Scientist: The target is a DUF995 domain-containing protein from Hyphomicrobiales: MMMKNSVSPYFASRLGKNCAPIMAALVGAMLTSSNAMAEDLACGTPETGQERLSLRLPENVRPMTAVELHELYRDKSWKWCDGAAYMQDKGRVFKGWSGSGDRASWADGHWTVANSGKLCFEADWHVKSGPTGGTTCFLHMTDGQTIYQRKEPTGGWYVFKHSEAQDNDEISKLVPEDLASEKIKGIRNQ

The starting design is a 66-residue minibinder: NDDDDLSGLSAFQRHFINTDEEKRAYRALKAAGASDDDIFLFIIKYTEELPKLSDDEVLALFRRFR

Here is the predicted structure of the unmutated complex.
Amino acid sequence: MMMKNSVSPYFASRLGKNCAPIMAALVGAMLTSSNAMAEDLACGTPETGQERLSLRLPENVRPMTAVELHELYRDKSWKWCDGAAYMQDKGRVFKGWSGSGDRASWADGHWTVANSGKLCFEADWHVKSGPTGGTTCFLHMTDGQTIYQRKEPTGGWYVFKHSEAQDNDEISKLVPEDLASEKIKGIRNQ
Amino acid sequence: NDDDDLSGLSAFQRHFINTDEEKRAYRALKAAGASDDDIFLFIIKYTEELPKLSDDEVLALFRRFR
């Protein structure tokens, strides 16, 4: 069974060493300007829908343990271009936000990890039409080198982390900083 | 593809609603005139039930949700 791995964004570590600053005058100014902000595709749900349909798990995987999940997610934000989720360790607090302007939304709740391999967010989401509560879960399988993830209950599998680091690994969206608290304060004070 | 089906949701939101059943619910509710905000909240609340529901049952449940 050949696993064709998905292409993923590239925050590859807890320290963000791969996050090169974009040199405005030299190389990245034109590449990082309005073109990246013009399309939803540039905001990075690459391959999650399409790659899930093509991916089958190897036979030698197991669920990630609660300890492994705790170390992976604690005090990190899961970042997209138009949203983030922060998993604060103290109090197991979940904070999330999405969107901008009149469409901005935010969430508050808790995150949990389990030996089943699940990470769950139990949260209230706040949009203009009123809040609602719900639970969002992601399941993790690993062979010790590669991490596979899916959205519960019936999502397809994709590679979260390749055995050899790749610039487009989904794990690179995890950054060791709070990208939510100040943003949520801004959304709520509008 | 995902962009055509879910264009009213942010990239962040689309990561949080991306099972086949969630996408099917989004399409059915969108076709029925529901707002993207209400659809997002509905799916967040009922994601565990969606695999058990037909499109008609999704619509009926959504009307009670609203």
């Amino acid at each position: 069974m050949m696993m064709k791995n998905s292409v993923s964004p590239y925050f590859a570590s807890r320290l963000g060493k791969n996050c090169a600053p974009i040199m405005a005058a030299l190389v990245g100014a034109m590449l990082t300007s309005s073109n990246a902000m013009a399309e939803d595709l540039a905001c990075g749900t690459p391959e999650t829908g399409q790659e899930r349909l093509s991916l089958r798990l190897p036979e030698n995987v197991r669920p990630m343990t609660a300890v492994e999940l705790h170390e992976l997610y604690r005090d990190k934000s899961w970042k997209w271009c138009d949203g983030a989720a922060y998993m604060q360790d103290k109090g197991r607090v979940f904070k999330g936000w999405s969107g901008s302007g009149d469409r901005a939304s935010w969430a508050d709740g808790h995150w949990t990890v389990a030996n089943s391999g699940k990470l769950c967010f139990e949260a209230d989401w706040h949009v203009k039409s009123g809040p609602t509560g719900g639970t969002t879960c992601f399941l993790h399988m690993t062979d010790g080198q590669t991490i596979y993830q899916r959205k519960e209950p019936t999502g397809g599998w994709y590679v979260f982390k390749h055995s050899e680091a790749q610039d487009n690994d989904e794990i690179s969206k995890l950054v060791p900083e709070d990208l939510a608290s100040e943003k949520i304060k801004g959304i709520r004070n509008q | 593809n995902d962009d055509d089906d879910l264009s009213g949701l942010s990239a962040f939101q689309r990561h949080f609603i991306n099972t086949d059943e969630e996408k099917r619910a989004y399409r059915a509710l969108k076709a029925a005139g529901a707002s993207d905000d209400d659809i997002f909240l509905f799916i967040i609340k009922y994601t565990e039930e969606l695999p058990k529901l037909s499109d008609d049952e999704v619509l009926a449940l959504f009307r009670r949700f609203r």

Where do they meet?

Colleague: The binder's first and third helices lie against target strands bearing W78, W80, F121, W125 and K151, and against the adjoining loops. All structures and binding outcomes here are computed predictions, with no laboratory measurement behind them.

Scientist: What does the first trial, A11G/R14M/N18H/D37E, do?

Colleague: It is predicted to impair binding severely. G11 keeps the backbone hydrogen bond to target D82, M14 grazes the target, and H18 trades target R52 for Y158. E37 loses the salt bridge D37 makes with target R103. That loss, or glycine loosening the first helix, could be responsible, but the changes aren't separated.

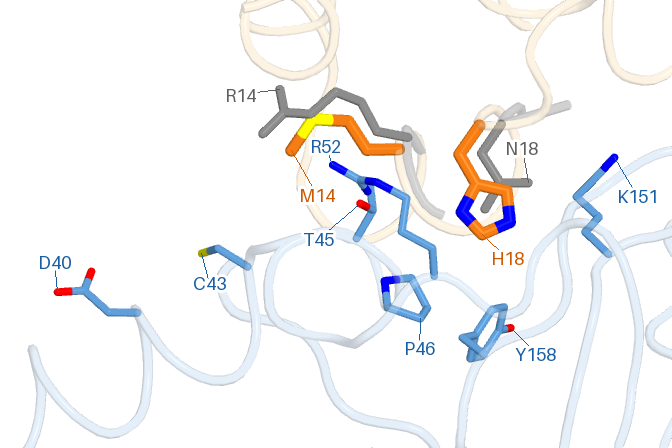
N18H and R14M near target C43, T45, R52, K151 and Y158, with old side chains gray, new ones orange and target residues blue. Here and below, any dashes link polar atoms that lie close in one sampled model; only those that persist from model to model count as bonds in the text.

Scientist: And L9V/F16A/D37N/F65N?

Colleague: This is predicted to impair binding heavily, leaving no reliable docked arrangement. In the current lead, F16 rests against target F121 and T136, a space alanine could hardly fill. Neutral N37 also cannot form the salt bridge to target R103. Either might contribute.

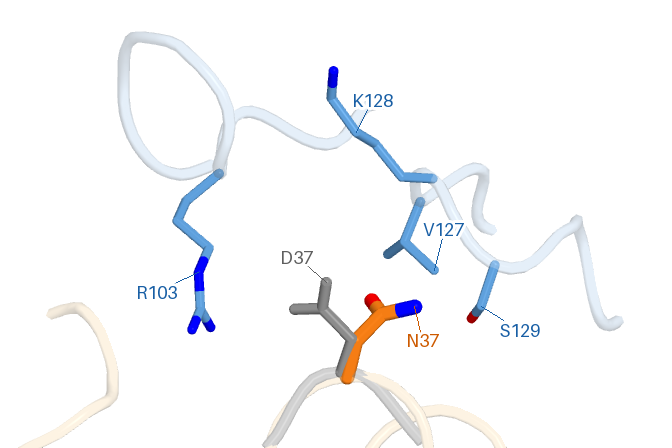
D37N laid onto the earlier design's pose, beside target R103, V127 and S129.

Scientist: What about D2H, near the N-terminus?

Colleague: Predicted binding is essentially unchanged. Neither side chain holds a lasting contact with the target, so the current lead stays.

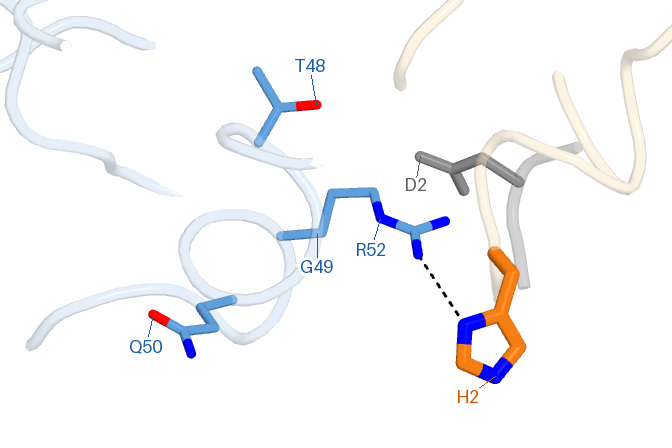
D2H with target T48, G49, Q50 and R52.

Scientist: How does R14N/F16Q/T19D/K45L fare?

Colleague: It is predicted to impair binding greatly, and the binder has no dependable placement. Q16 puts a polar amide where an aromatic ring meets target F121, while D19 brings charge where threonine lies against target K151, T154 and G155. Both sets losing F16 do badly, though neither isolates it.

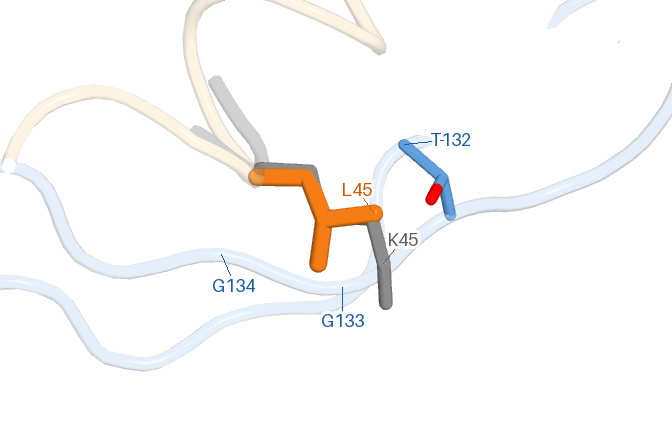
K45L laid onto the earlier design's pose, near target T132, G133 and G134.

Scientist: What happens with S7D/Q13F/N18M/L41A?

Colleague: Here the changes are predicted to impair binding sharply, with no trustworthy complex. L41, on the third helix, normally nestles among target W125, V127 and T132. Alanine would leave a gap there, although the accompanying changes may share the blame.

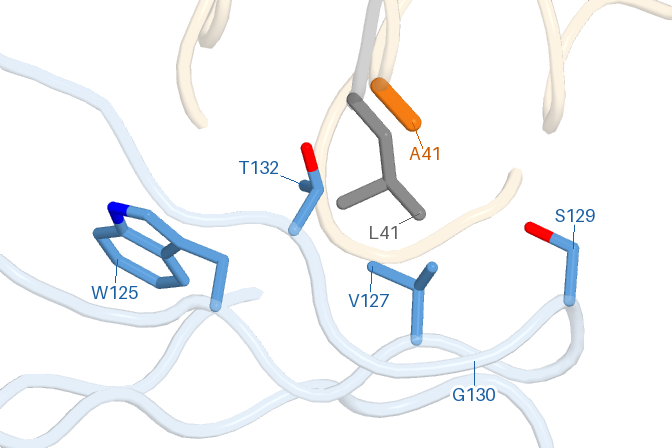
L41A with target W125, V127 and T132.

Scientist: And Q13I/R14S/E22M/I44V?

Colleague: That combination is predicted to impair binding severely, and the docking becomes uncertain. Methionine cannot reproduce E22's salt bridge to target K151, and valine has less reach than I44, which touches target W125 and G134. These are plausible costs, but they come bundled.

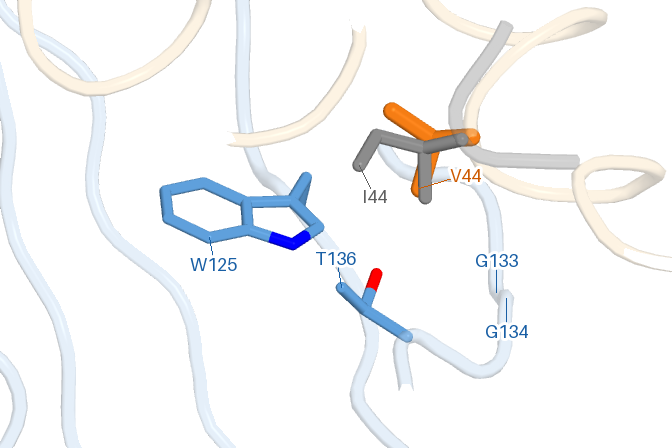
I44V beside target W125, G134 and T136.

Scientist: What does F40D do alone, in the third helix?

Colleague: By itself it is predicted to impair binding greatly. Binder F40 lies against target W125, and with aspartate no credible pose emerges. A small charged group is probably a poor partner for the broad tryptophan ring.

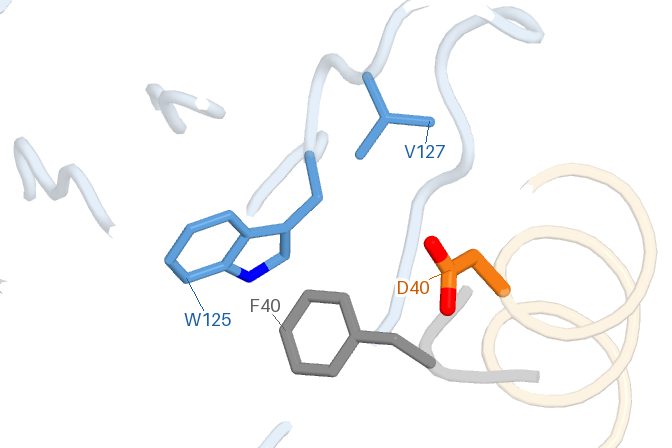
F40D laid onto the earlier design's pose, with target W125 and V127.

Scientist: And the opposite charge, F40R?

Colleague: Arginine is also predicted to impair binding heavily, again without a reliable pose. Since both charges fare badly, the likely need is a hydrophobic side chain, whether for covering target W125 or supporting the binder's own fold.

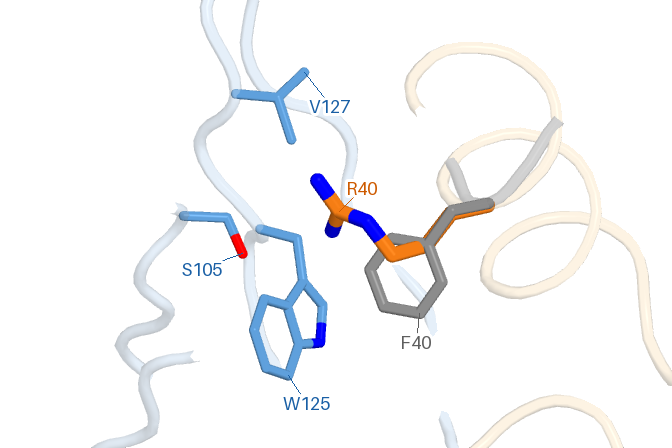
F40R laid onto the earlier design's pose, with target S105, W125 and V127.

Scientist: Next door, what about L41Y?

Colleague: Tyrosine is predicted to impair binding drastically, and no convincing complex forms. The space leucine occupies among target W125, V127 and T132 may be too tight for a rigid ring with a hydroxyl.

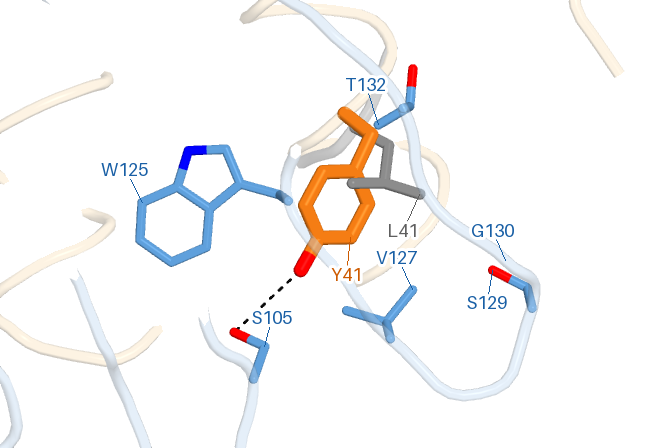
L41Y among target W125, V127, S129 and T132.

Scientist: How about R14G, in the first helix?

Colleague: It leaves predicted binding about where it is, and isn't kept. Neither residue engages the target steadily. This suggests that losing R14 is not, by itself, what hurts the earlier combinations.

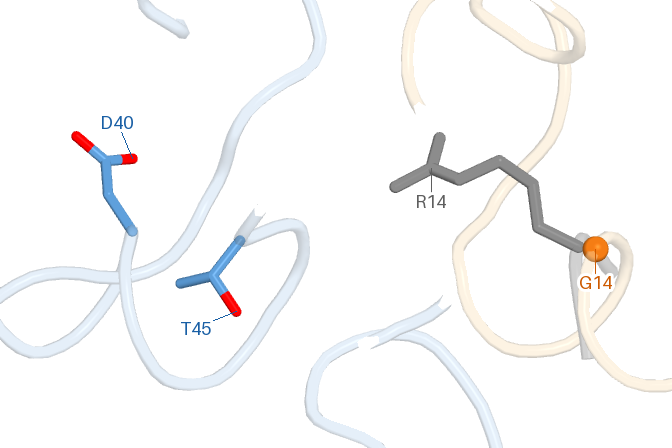
R14G with target D40 and T45.

Scientist: What comes of D3L/R14L/N18E/L41I?

Colleague: The set is predicted to impair binding. L3 and L14 stay off the target, and E18 keeps asparagine's contacts with target R52 and K151. I41 still meets target V127 and T132 but loses W125. Leucine's shape may suit that spot better, though this trial can't establish it.

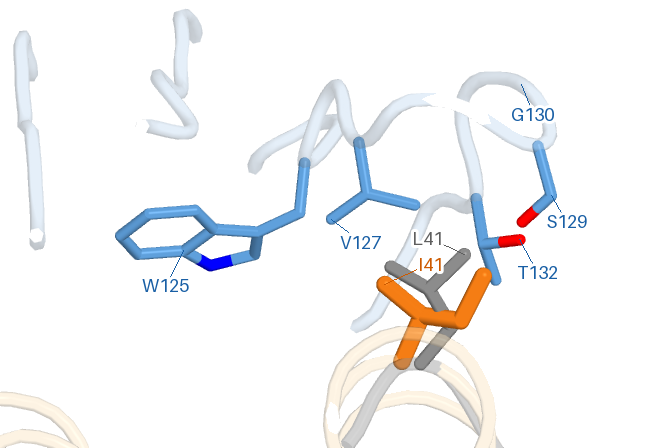
L41I with target W125, V127 and T132.

Scientist: And F65Y, in the last helix?

Colleague: Adding that hydroxyl is predicted to impair binding. F65 only brushes target T132, whereas Y65 hydrogen-bonds to it, so the contacts don't explain the decline. Perhaps the bond fails to repay the cost of taking the hydroxyl out of water.

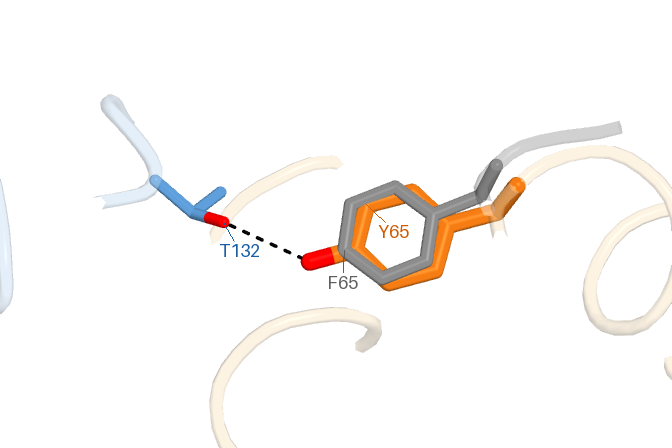
F65Y beside target T132.

Scientist: What does Q13R do, in the first helix?

Colleague: It is predicted to improve binding, and becomes the current lead. Glutamine just skims target S98 and S105, while arginine hydrogen-bonds to S105, probably helped by its longer reach. Binder F16 also gains contact with target W125, although binder S10 loses its hydrogen bond to S98.

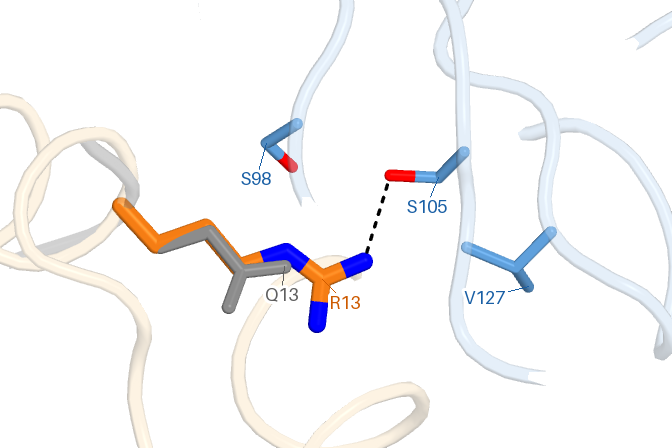
Q13R with target S98, S105 and V127.

Scientist: On that background, what about K23R, in the second helix?

Colleague: This change is predicted to improve binding and is carried forward. K23 has no persistent contact in the current lead, whereas R23 lies against target R52. Like charges ordinarily repel, but arginines can stack their flat ends. Binder H15 also gains packing and a hydrogen bond with target Y158, so the benefit may be indirect.

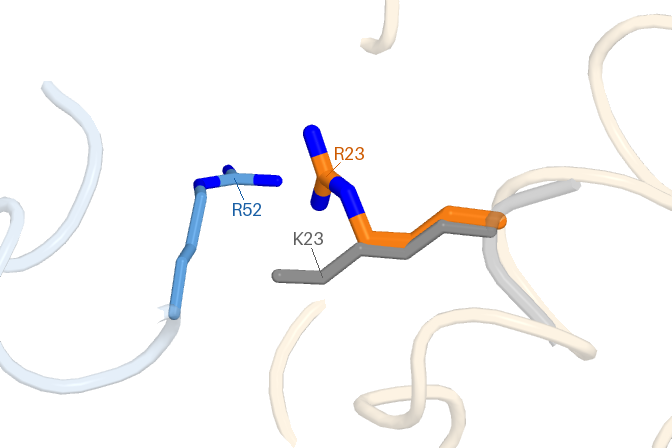
K23R beside target R52.

Scientist: And D5G/D20P/T47S/E48Y?

Colleague: Together they are predicted to improve binding, and all are kept. Binder S47 hydrogen-bonds to target K151, which threonine only grazes in the preceding lead. Binder E48 touches target P153; Y48 packs against both E152 and P153 and hydrogen-bonds to E152. Aromatic rings suit proline, and removing a negative charge near E152 may help. G5 stays clear of the target, and P20 skims target T154 and G155. Binder E22 adds packing with K151, while F16 loses contact with target W80. No single change can be credited.

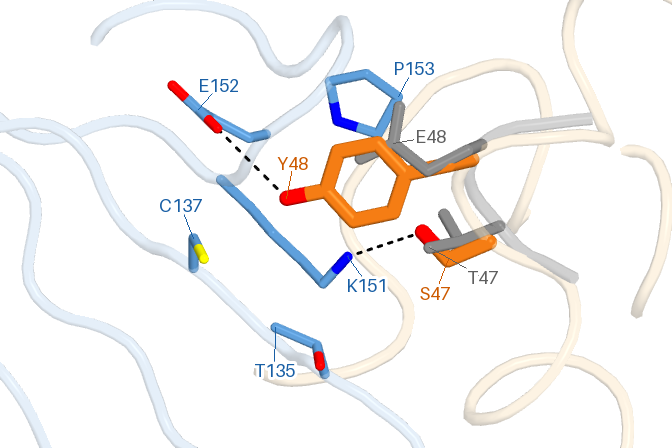
E48Y and T47S with target T135, K151, E152 and P153.

Scientist: Which design is best overall?

Colleague: The one carrying D5G/Q13R/D20P/K23R/T47S/E48Y. It has a confidently modelled interface and is predicted to bind far better than the start: NDDDGLSGLSAFRRHFINTPEERRAYRALKAAGASDDDIFLFIIKYSYELPKLSDDEVLALFRRFR

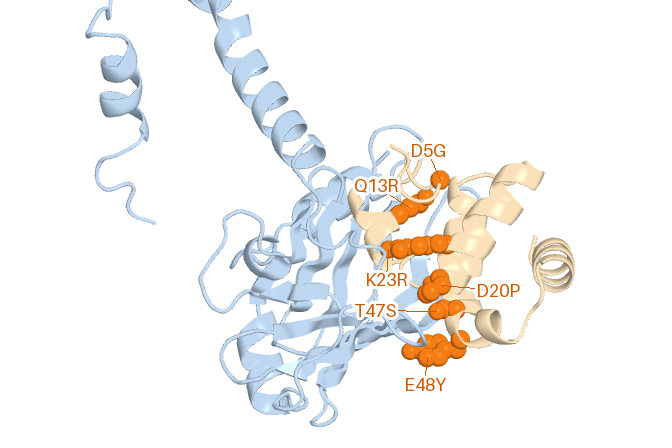
The final complex, with the target pale blue, the binder pale orange and side chains differing from the start as orange spheres.

Scientist: So what does this target want from a binder?

Colleague: The predictions favor a hydrophobic center. Binder F12, H15 and F16 cover the target's aromatic patch, which includes W78, W80, F121 and F138, while F40, L41 and I44 gather around target W125. The single changes support phenylalanine at 40 and leucine at 41. The case for F16 and I44 rests on contacts and combined changes, and that for F12 and H15 on contacts alone.

Around that center, they favor arginine at binder position 13 to reach target S105, and arginine at 23, although its contact with target R52 doesn't persist in the final model. The best design also pairs acidic E22 and small, polar S47 with target K151, and lays aromatic Y48 on target E152 and P153. The predictions argue against either charge at binder position 40, and against tyrosine at 41 or 65, even where it brings a new hydrogen bond.